# Fitting an antibody to the aromatic and acidic surface of RsfS

This site on the ribosomal silencing factor RsfS mixes aromatic and aliphatic side chains with acidic ones. A binder has to cover the greasy surface without stranding nearby charges away from water or a partner. The antibody Fv variants below offered different answers, each ranked against the template, meaning the best design up to that point. All structures and binding changes were predicted by computation, and none was confirmed by measurement.

Target: MKGKNDLELEKEVSSIVNIIEDKKGQDIKVYDMRGRSPFFDYSILCTGSSSRNIEAIASDIKKSLTNIRNVEGLEECNWVLIDGGDIIVSVFSKDAREYYQLDAFYSGVNGNQTEEEID

Starting design: VH: QITLKESGPTLVKPTQTLTLTCSFSGFSLDTDQVAVGWIRQPPGKALEWLALIYSFDYTVHTTSLKTRLTISKDTSKNQVVLTMTNMDPVDTATYYCARSNLLPSYNPRAFDIWGQGTTVTVSS VL: ELVLTQPPSVSAAPGQKVTISCSGSSSKIFLFLVSWYQQLPGTAPKLLIYDNKSRPSGIPDRFSGSKSGTSATLGITGLQTGDEADYYCGTSGGHNYVGVFGGGTELTVL

Folding the sequences together gives this model.
């Protein structure tokens, strides 16, 4: 049963990545958070080139995810956060992605006082 | 009903280590998507963000104090502990603990519930 | 490094409207989610506004928040003497960045 659930999640992740690519989203990163997060399995980050592009990407991802719990940030389109339960998707402007540094957080590389301070 | 309360010594001498405890109820750092932070306020001055601990043991400290601060939790006791080494008179302040809900991305939101604060004086 | 600047004081008569500004040292303040806190004399801060304009349960709609360009604004209408307090804007700290508070604004109701 574990392998079947993992396969289904990986297929859904791949589908979301394809949507982002089709809409010309850039800098796509997929973070496997299983074993690191008690709340979700995957976090997917991408960068849109404009507010319209961010909105278009977010709209198509919303249509693909059937278990959307919440969507935040659509009004400002700097960071659209789509909570799909097991899969979280973030569509950023370039400036917002550089500021919030979720890539560093999910990778554990460039964080201020990260893994060395967690016992 | 959600509450937080700070406790610890009210007077410490310079160079000593301060240990403050935040005892909370009404939420769980095991099962809820939340964080607990520490904020201080010197007399007559602005709020200063110090540190944050997430429900999954991830911690962040203000850069200027990161070598002096340690934040930890004991989820079985519903407590968060802040330790600050090498105290100096300029660290005299009221210390607050407060709760923040997390976005699904784990980014903290605003501090929605605060403790009453505990005043710590650093004097020889 | 973000610095949030607030006027040190504002005043208005009961029943009037007052606004308190929060200006960022960087044009990138438009990226932040801004919150506002009220601190009555001798008490802990209390959340008034989160996510730029949202009110927690129990906060009356005479308190409002907005963000435009390089600044955020707290608006208080129907000013009451019980509104005399210090007001702070802030951004949340997170996994790779430190939280910031403004210097605070003392509101006097005259």
């Amino acid at each position: 049963m574990k392998g079947k659930n993992d396969l289904e999640l990986e297929k859904e992740v791949s589908s979301i990545v394809n949507i982002i690519e089709d809409k010309k989203g850039q800098d796509i990163k997929v973070y496997d958070m299983r074993g690191r997060s008690p709340f979700f399995d995957y976090s997917i980050l991408c960068t849109g080139s404009s507010s319209r592009n961010i909105e278009a990407i977010a709209s198509d991802i919303k249509k693909s995810l059937t278990n959307i719990r919440n969507v935040e940030g659509l009004e400002e389109c700097n960071w659209v956060l789509i909570d799909g339960g097991d899969i979280i998707v973030s569509v950023f402007s370039k400036d917002a992605r550089e500021y919030y540094q979720l890539d560093a957080f999910y990778s554990g590389v460039n964080g201020n006082q990260t893994e060395e301070e967690i016992d | 009903q959600i509450t937080l309360k700070e406790s610890g010594p009210t007077l410490v001498k310079p160079t000593q280590t301060l240990t403050l405890t935040c005892s909370f109820s009404g939420f769980s750092l095991d099962t809820d998507q939340v964080a607990v932070g520490w904020i201080r306020q010197p007399p007559g001055k602005a709020l200063e963000w110090l540190a944050l601990i997430y429900s999954f043991d991830y911690t962040v400290h203000t850069t200027s104090l990161k070598t002096r601060l340690t934040i930890s939790k004991d989820t079985s006791k519903n407590q968060v502990v802040l330790t600050m080494t090498n105290m100096d008179p300029v660290d005299t302040a009221t210390y607050y603990c407060a709760r923040s809900n997390l976005l699904p991305s784990y980014n903290p939101r605003a501090f929605d519930i605060w403790g009453q604060g505990t005043t710590v004086t650093v004097s020889s | 490094e973000l610095v949030l600047t607030q006027p040190p004081s504002v005043s208005a008569a009961p029943g009037q409207k007052v606004t308190i500004s929060c200006s960022g040292s960087s044009s990138k303040i438009f990226l932040f989610l801004v919150s506002w806190y009220q601190q009555l004399p001798g008490t802990a801060p209390k959340l008034l506004i989160y996510d730029n304009k949202s009110r927690p349960s129990g906060i009356p709609d005479r308190f409002s928040g907005s963000k435009s360009g390089t600044s955020a604004t707290l608006g208080i209408t129907g000013l009451q003497t019980g509104d005399e307090a210090d007001y702070y804007c802030g951004t949340s700290g997170g996994h790779n960045y430190v939280g910031v508070f403004g210097g605070g604004t003392e509101l006097t109701v005259l």

Binder residues carry HC or LC for heavy or light chain, and unprefixed residues belong to the target. Numbering is sequential along each chain and follows no antibody scheme.

## The light-chain loops and the Phe39 contact

The first variant combined HC Gln33 to Arg, LC Phe30 to Ala, LC Leu31 to Phe and LC Ser54 to Lys. Originally, HC Gln33 touched Phe39, LC Phe30 met Asn78, and LC Leu31 lay against Asn78, Ala96 and Tyr99, its backbone hydrogen-bonded to Tyr100. LC Ser54 had no consistent partner. The prediction: probably a better binder, and it became the template.

LC Lys54 formed a salt bridge with Glu72, which HC Leu103 now touched too. LC Phe31 traded Tyr99 for Asp95, LC Ala30 only grazed Asn78, and HC Arg33 stayed on Phe39. The new charge pair plausibly helped, but no mutation was tested alone.

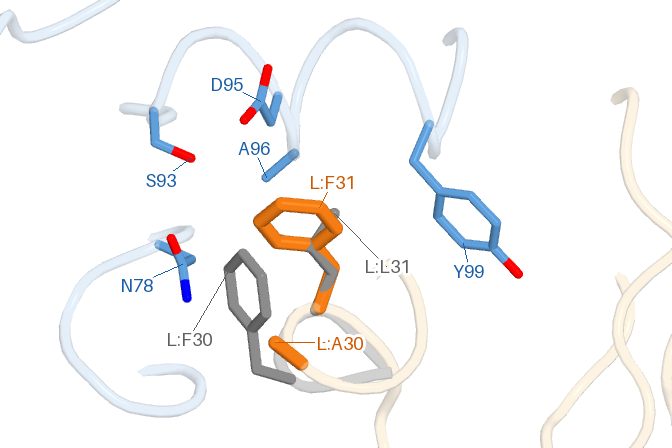
LC Leu31 to Phe and LC Phe30 to Ala near Asn78, Asp95, Ala96 and Tyr99, with old side chains gray, new ones orange and target residues blue. Each close-up shows one of several predicted models, with close polar atoms joined by dashes; the discussion ignores those that don't recur across predictions.

## The heavy-chain loops at Leu81 and Phe105

HC Leu103 to Glu changed a CDR-H3 residue that rested against Glu72, Trp79 and Leu81. With this mutation, the modelled association seemed to deteriorate, and the template stayed. No reliable pose emerged, but a carboxylate would likely be unwelcome on a hydrophobic patch beside another acid.

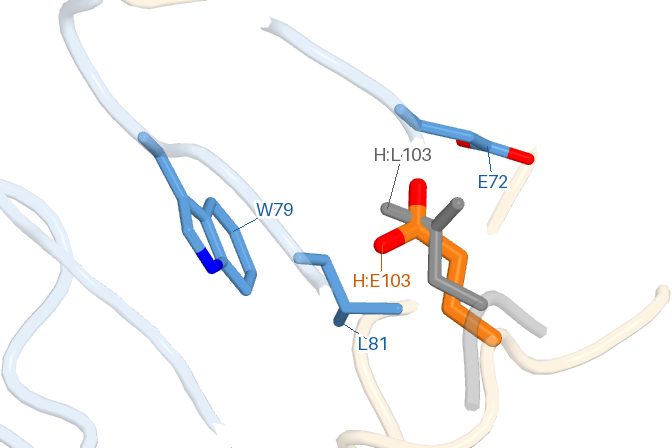
HC Leu103 to Glu, with Glu72, Trp79 and Leu81.

HC Thr59 to Leu altered a CDR-H2 position with no lasting target contact. Against the template, it was predicted to leave binding about the same, and it was not kept. The leucine reached Glu117, while HC Leu103 lost Glu72 and LC His95 lost Leu102, changes that may have cancelled out.

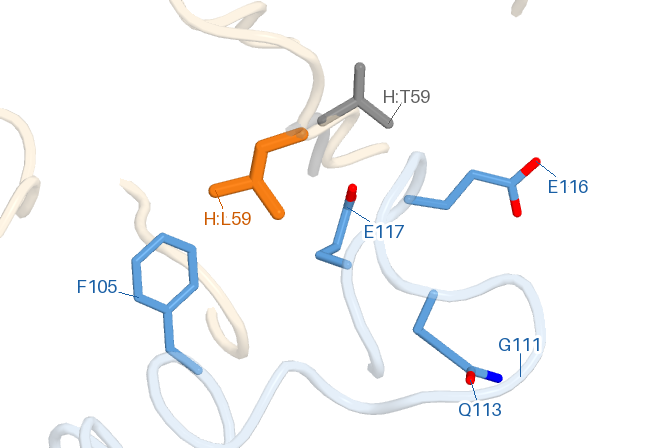
HC Thr59 to Leu, with Phe105, Gln113, Glu116 and Glu117.

Consider HC Phe56 to Trp, HC Tyr58 to His, HC Val60 to Gln and HC Pro104 to Val. Both original aromatics leaned on Phe105, the valine had no regular partner, and the proline sat against Leu81, Asp83 and Ile88. Together, the mutations greatly worsened predicted binding and were dropped. The complex could not be placed with confidence. Losing proline's rigidity or disturbing the rings around Phe105 could each have contributed.

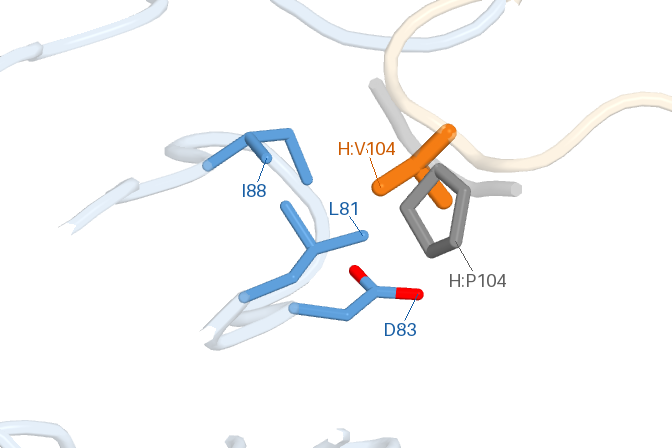
HC Pro104 to Val, with Leu81, Asp83 and Ile88.

The next variant joined HC Tyr58 to His, HC Thr59 to His, HC Arg109 to Met and LC Phe32 to Val. In the template, HC Tyr58 touched Phe105, HC Thr59 had no fixed partner, HC Arg109 formed a salt bridge with Glu72, and LC Phe32 met Tyr99. The computed verdict: probably a far worse binder, so the template stood. There was no trustworthy pose, and the effects of removing a charge and shrinking aromatic side chains could not be separated.

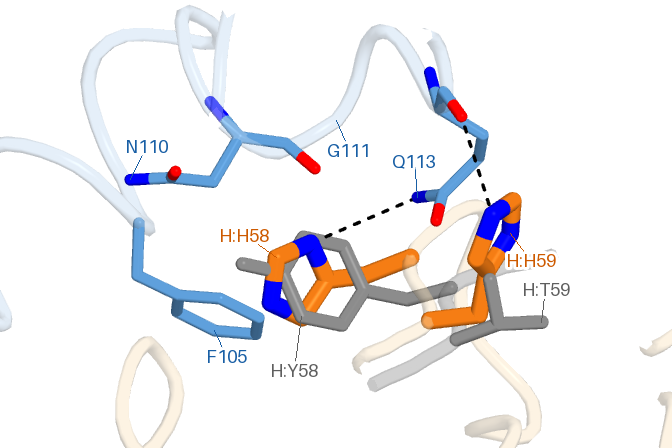
HC Tyr58 to His and HC Thr59 to His, with Phe105, Asn110, Gly111 and Gln113.

## Where CDR-L3 and CDR-H2 meet the target

LC His95 to Tyr replaced a CDR-L3 ring that contacted Leu102 and Phe105. With this mutation, the predicted association improved greatly, and the variant became the template.

The tyrosine lay against Ala104 and Phe105. Elsewhere, HC Phe56 reached Arg36, HC Tyr58 hydrogen-bonded to the Gly108 backbone, and LC Asn52 hydrogen-bonded to Glu76, while HC Leu103 and HC Arg109 both let go of Glu72. The larger ring may have seated both chains better around this helical stretch.

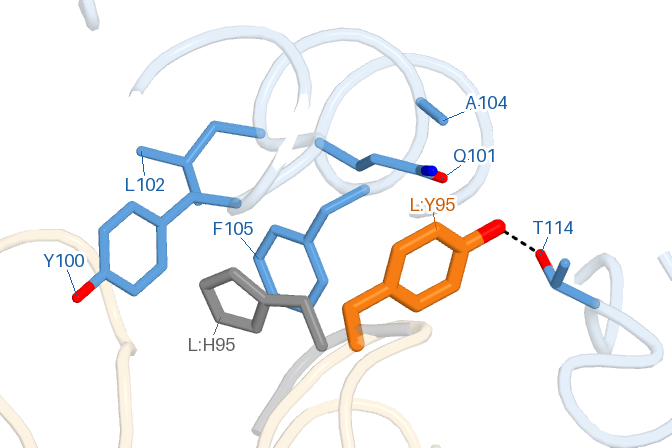
LC His95 to Tyr, with Leu102, Ala104 and Phe105.

HC Thr59 to Ser removed a methyl group from a residue that still had no stable target contact. Against the template, this was predicted to give a poorer binder, and it was set aside. Serine found no partner either, and neighbouring HC Tyr58 lost its bond to Gly108. Since leucine had been tolerated earlier, some nonpolar bulk here may support the loop.

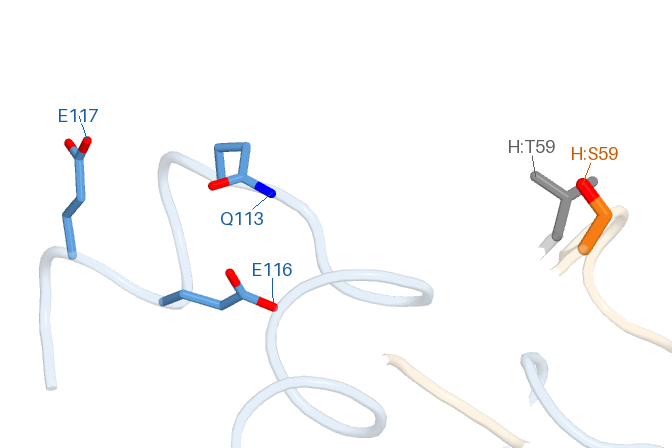
HC Thr59 to Ser, with Gln113, Glu116 and Glu117.

Consider LC Tyr95 to Phe, which took the hydroxyl off the ring touching Ala104 and Phe105. It sharply worsened computed binding, so tyrosine stayed. The phenylalanine met Leu102 and Phe105 in a shifted pose, where HC Tyr54 lost Phe105 and HC Phe56 lost Arg36 and Val109. The hydroxyl apparently helped set the binder's orientation, although no hydrogen-bond partner was identified for it.

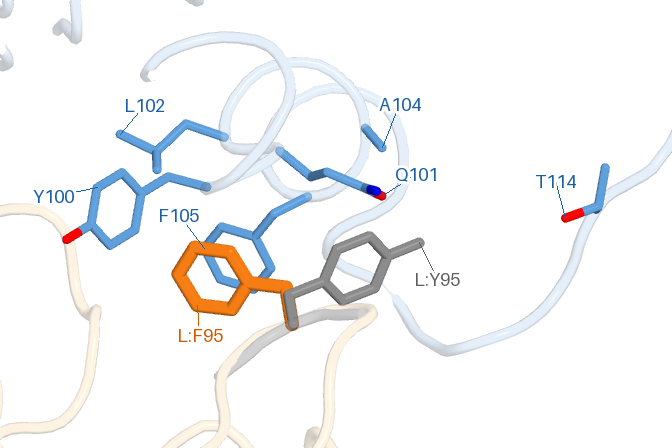
LC Tyr95 to Phe, with Leu102, Ala104 and Phe105.

## The target loop around Phe39

Another variant carried HC Arg33 to Tyr, HC Thr59 to Asn, HC Tyr106 to Trp and LC Ala30 to Met. HC Tyr106 had hydrogen-bonded to Ser37 and nestled among Phe39, Phe40 and Phe105. HC Arg33 had touched Phe39, LC Ala30 had brushed Glu76 and Asn78, and HC Thr59 had lacked a steady partner. The prediction: probably a much worse binder, and it was discarded. No dependable pose was found. Tryptophan may have fitted the tyrosine's niche poorly, but the other mutations could also have been responsible.

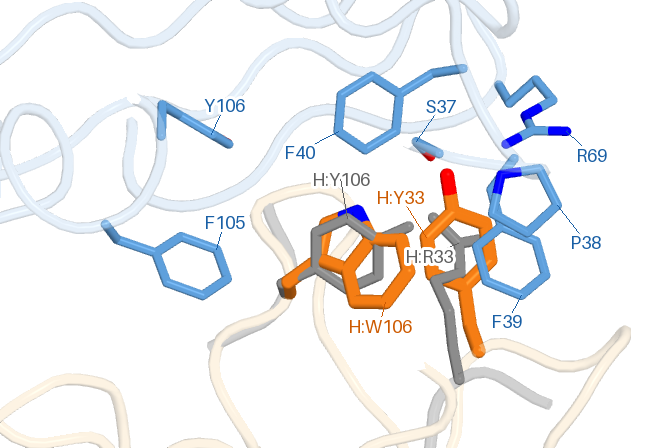
HC Tyr106 to Trp and HC Arg33 to Tyr, with Ser37, Phe39, Phe40 and Phe105.

HC Asp32 to Met changed a CDR-H1 residue that only skimmed Phe39. With this mutation, the modelled association seemed to deteriorate severely, and the template was retained. Methionine made equally little contact. HC Phe56 lost Arg36 and HC Tyr58 lost Gly108, although HC Arg109 regained Glu72 and LC Tyr95 reached Gln101. The local contacts did not explain the result.

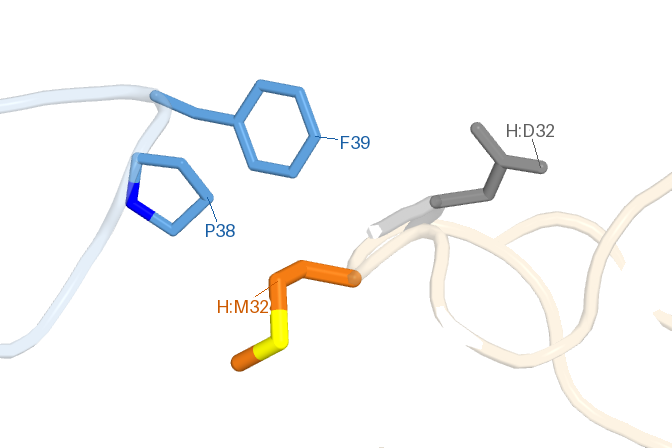
HC Asp32 to Met, with Pro38 and Phe39.

## CDR-L3 along Tyr99 to Gln101

LC Asn96 to Glu replaced an amide that hydrogen-bonded to Gln101. Against the template, it was predicted to make a far poorer binder and was not adopted. Glutamate scarcely reached Gln101, and the binder moved. HC Tyr54 lost Phe105 and HC Phe56 lost Arg36 and Val109, while HC Arg109 paired with Glu72. The longer, charged side chain probably could not reproduce the amide's bonding geometry.

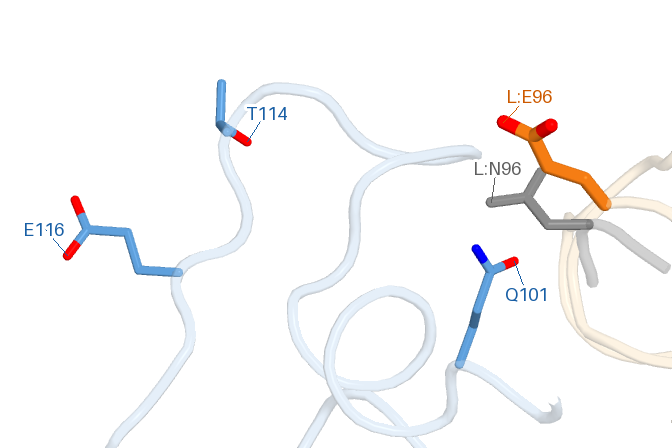
LC Asn96 to Glu, with Gln101, Thr114 and Glu116.

Consider HC Arg33 to Lys, HC Val60 to Ile, LC Tyr95 to Phe and LC Tyr97 to Lys. Beforehand, HC Arg33 met Phe39, HC Val60 had no persistent contact, LC Tyr95 touched Ala104 and Phe105, and LC Tyr97 lay against Tyr99 and Tyr100. The set worsened predicted binding and was left behind.

HC Lys33 kept Phe39, HC Ile60 remained unengaged, and LC Lys97 kept only Tyr99. LC Phe95 met Leu102 and Phe105 and made a backbone hydrogen bond with Tyr100. The pose shifted, shedding the same CDR-H2 contacts as with LC Tyr95 to Phe alone. New CDR-L1 contacts with Trp79, Tyr99 and Tyr100 may have softened the loss.

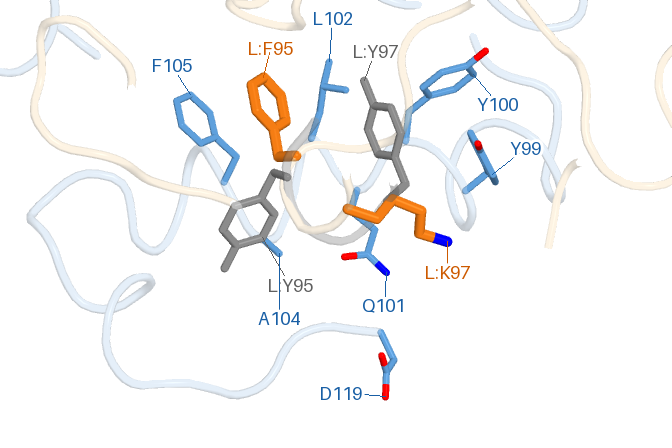
LC Tyr95 to Phe and LC Tyr97 to Lys, with Tyr99, Tyr100, Leu102 and Phe105.

## The surface around Glu75, Trp79 and Tyr99

LC Lys53 to Tyr changed the CDR-L2 residue that formed a salt bridge with Glu75. The computed verdict: probably a far worse binder, so lysine remained. Tyrosine hardly touched Glu75. HC Tyr58 lost Gly108 and HC Leu103 lost Trp79, while LC Tyr95 gained Gln101. A neutral ring was likely a poor substitute for the charge pair.

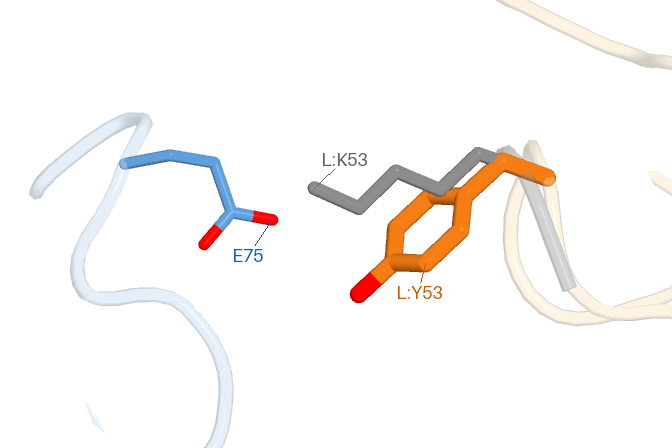
LC Lys53 to Tyr, with Glu75.

HC Asn107 to Leu altered a CDR-H3 residue resting on Trp79. With this mutation, the predicted association deteriorated steeply, and the template stayed. Leucine touched both Trp79 and Tyr100, LC Tyr95 reached Leu102, and HC Arg109 recovered Glu72. However, the binder shifted, and HC Tyr54, HC Phe56 and HC Tyr58 lost Phe105, Arg36 and Gly108, respectively. Extra local contact apparently came at the expense of the wider fit.

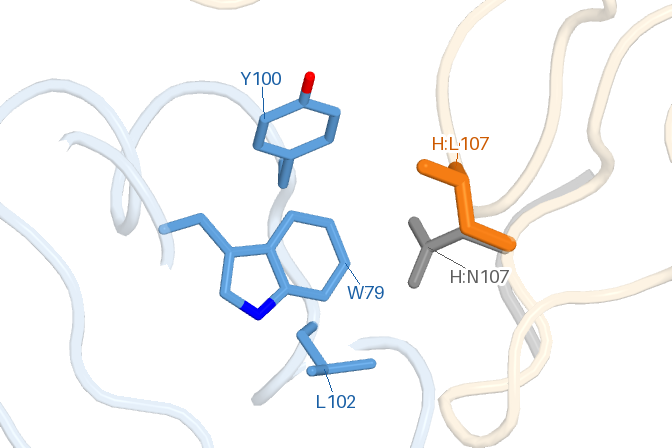
HC Asn107 to Leu, with Trp79, Tyr100 and Leu102.

LC Phe32 to Met replaced a CDR-L1 ring lying against Tyr99. Against the template, it was predicted to give a better binder, and it was carried forward. Methionine touched the same residue, so the contacts offered no clear explanation. Its flexible chain may have followed the tyrosine's face more comfortably.

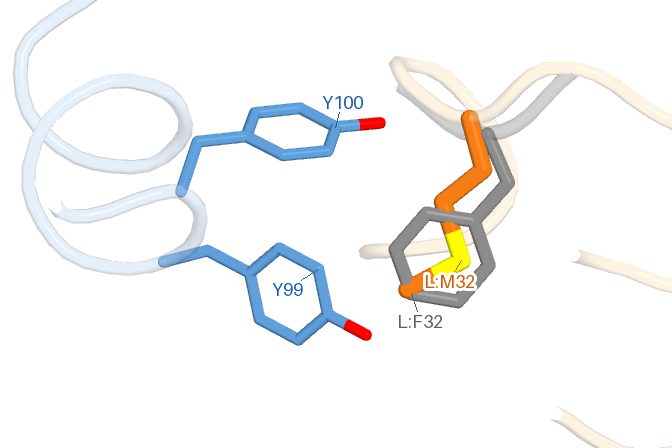
LC Phe32 to Met, with Tyr99 and Tyr100.

## The interface as a whole

The best design combined HC Gln33 to Arg, LC Phe30 to Ala, LC Leu31 to Phe, LC Phe32 to Met, LC Ser54 to Lys and LC His95 to Tyr. It was predicted to bind far better than the start, with a confidently modelled interface.

Final design: VH: QITLKESGPTLVKPTQTLTLTCSFSGFSLDTDRVAVGWIRQPPGKALEWLALIYSFDYTVHTTSLKTRLTISKDTSKNQVVLTMTNMDPVDTATYYCARSNLLPSYNPRAFDIWGQGTTVTVSS VL: ELVLTQPPSVSAAPGQKVTISCSGSSSKIAFMLVSWYQQLPGTAPKLLIYDNKKRPSGIPDRFSGSKSGTSATLGITGLQTGDEADYYCGTSGGYNYVGVFGGGTELTVL

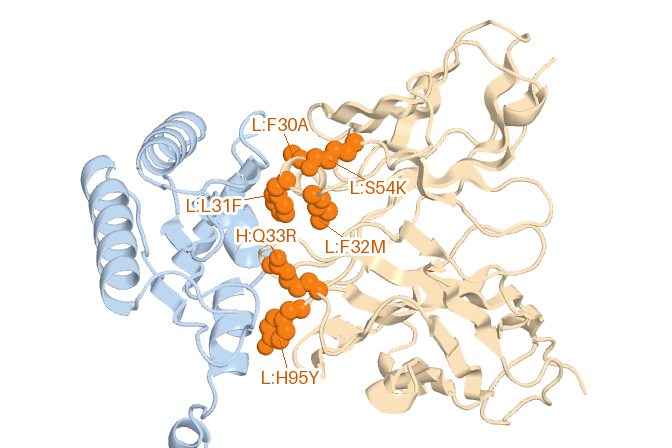
The whole final complex, with the target pale blue, the binder pale orange and side chains that differ from the start as orange spheres.

The predictions favored surrounding Phe105 with aromatics: HC Tyr54, HC Phe56, HC Tyr58, HC Tyr106 and LC Tyr95, where tyrosine outranked both histidine and phenylalanine. Nonpolar HC Leu103 and HC Pro104 covered the Leu81 patch, while LC Phe31 and flexible LC Met32 covered Tyr99. The preferred polar partners were LC Lys53 for Glu75, LC Asn96 for Gln101 and, less certainly, LC Lys54 for Glu72.

They disfavored glutamate at HC 103 or LC 96, tyrosine at LC 53, serine at HC 59, and the greasy replacements tried for HC Asp32 and HC Asn107. Several poorly ranked variants regained the HC Arg109 salt bridge while losing CDR-H2 contacts, so the predictions favored keeping that loop seated over adding an isolated contact elsewhere.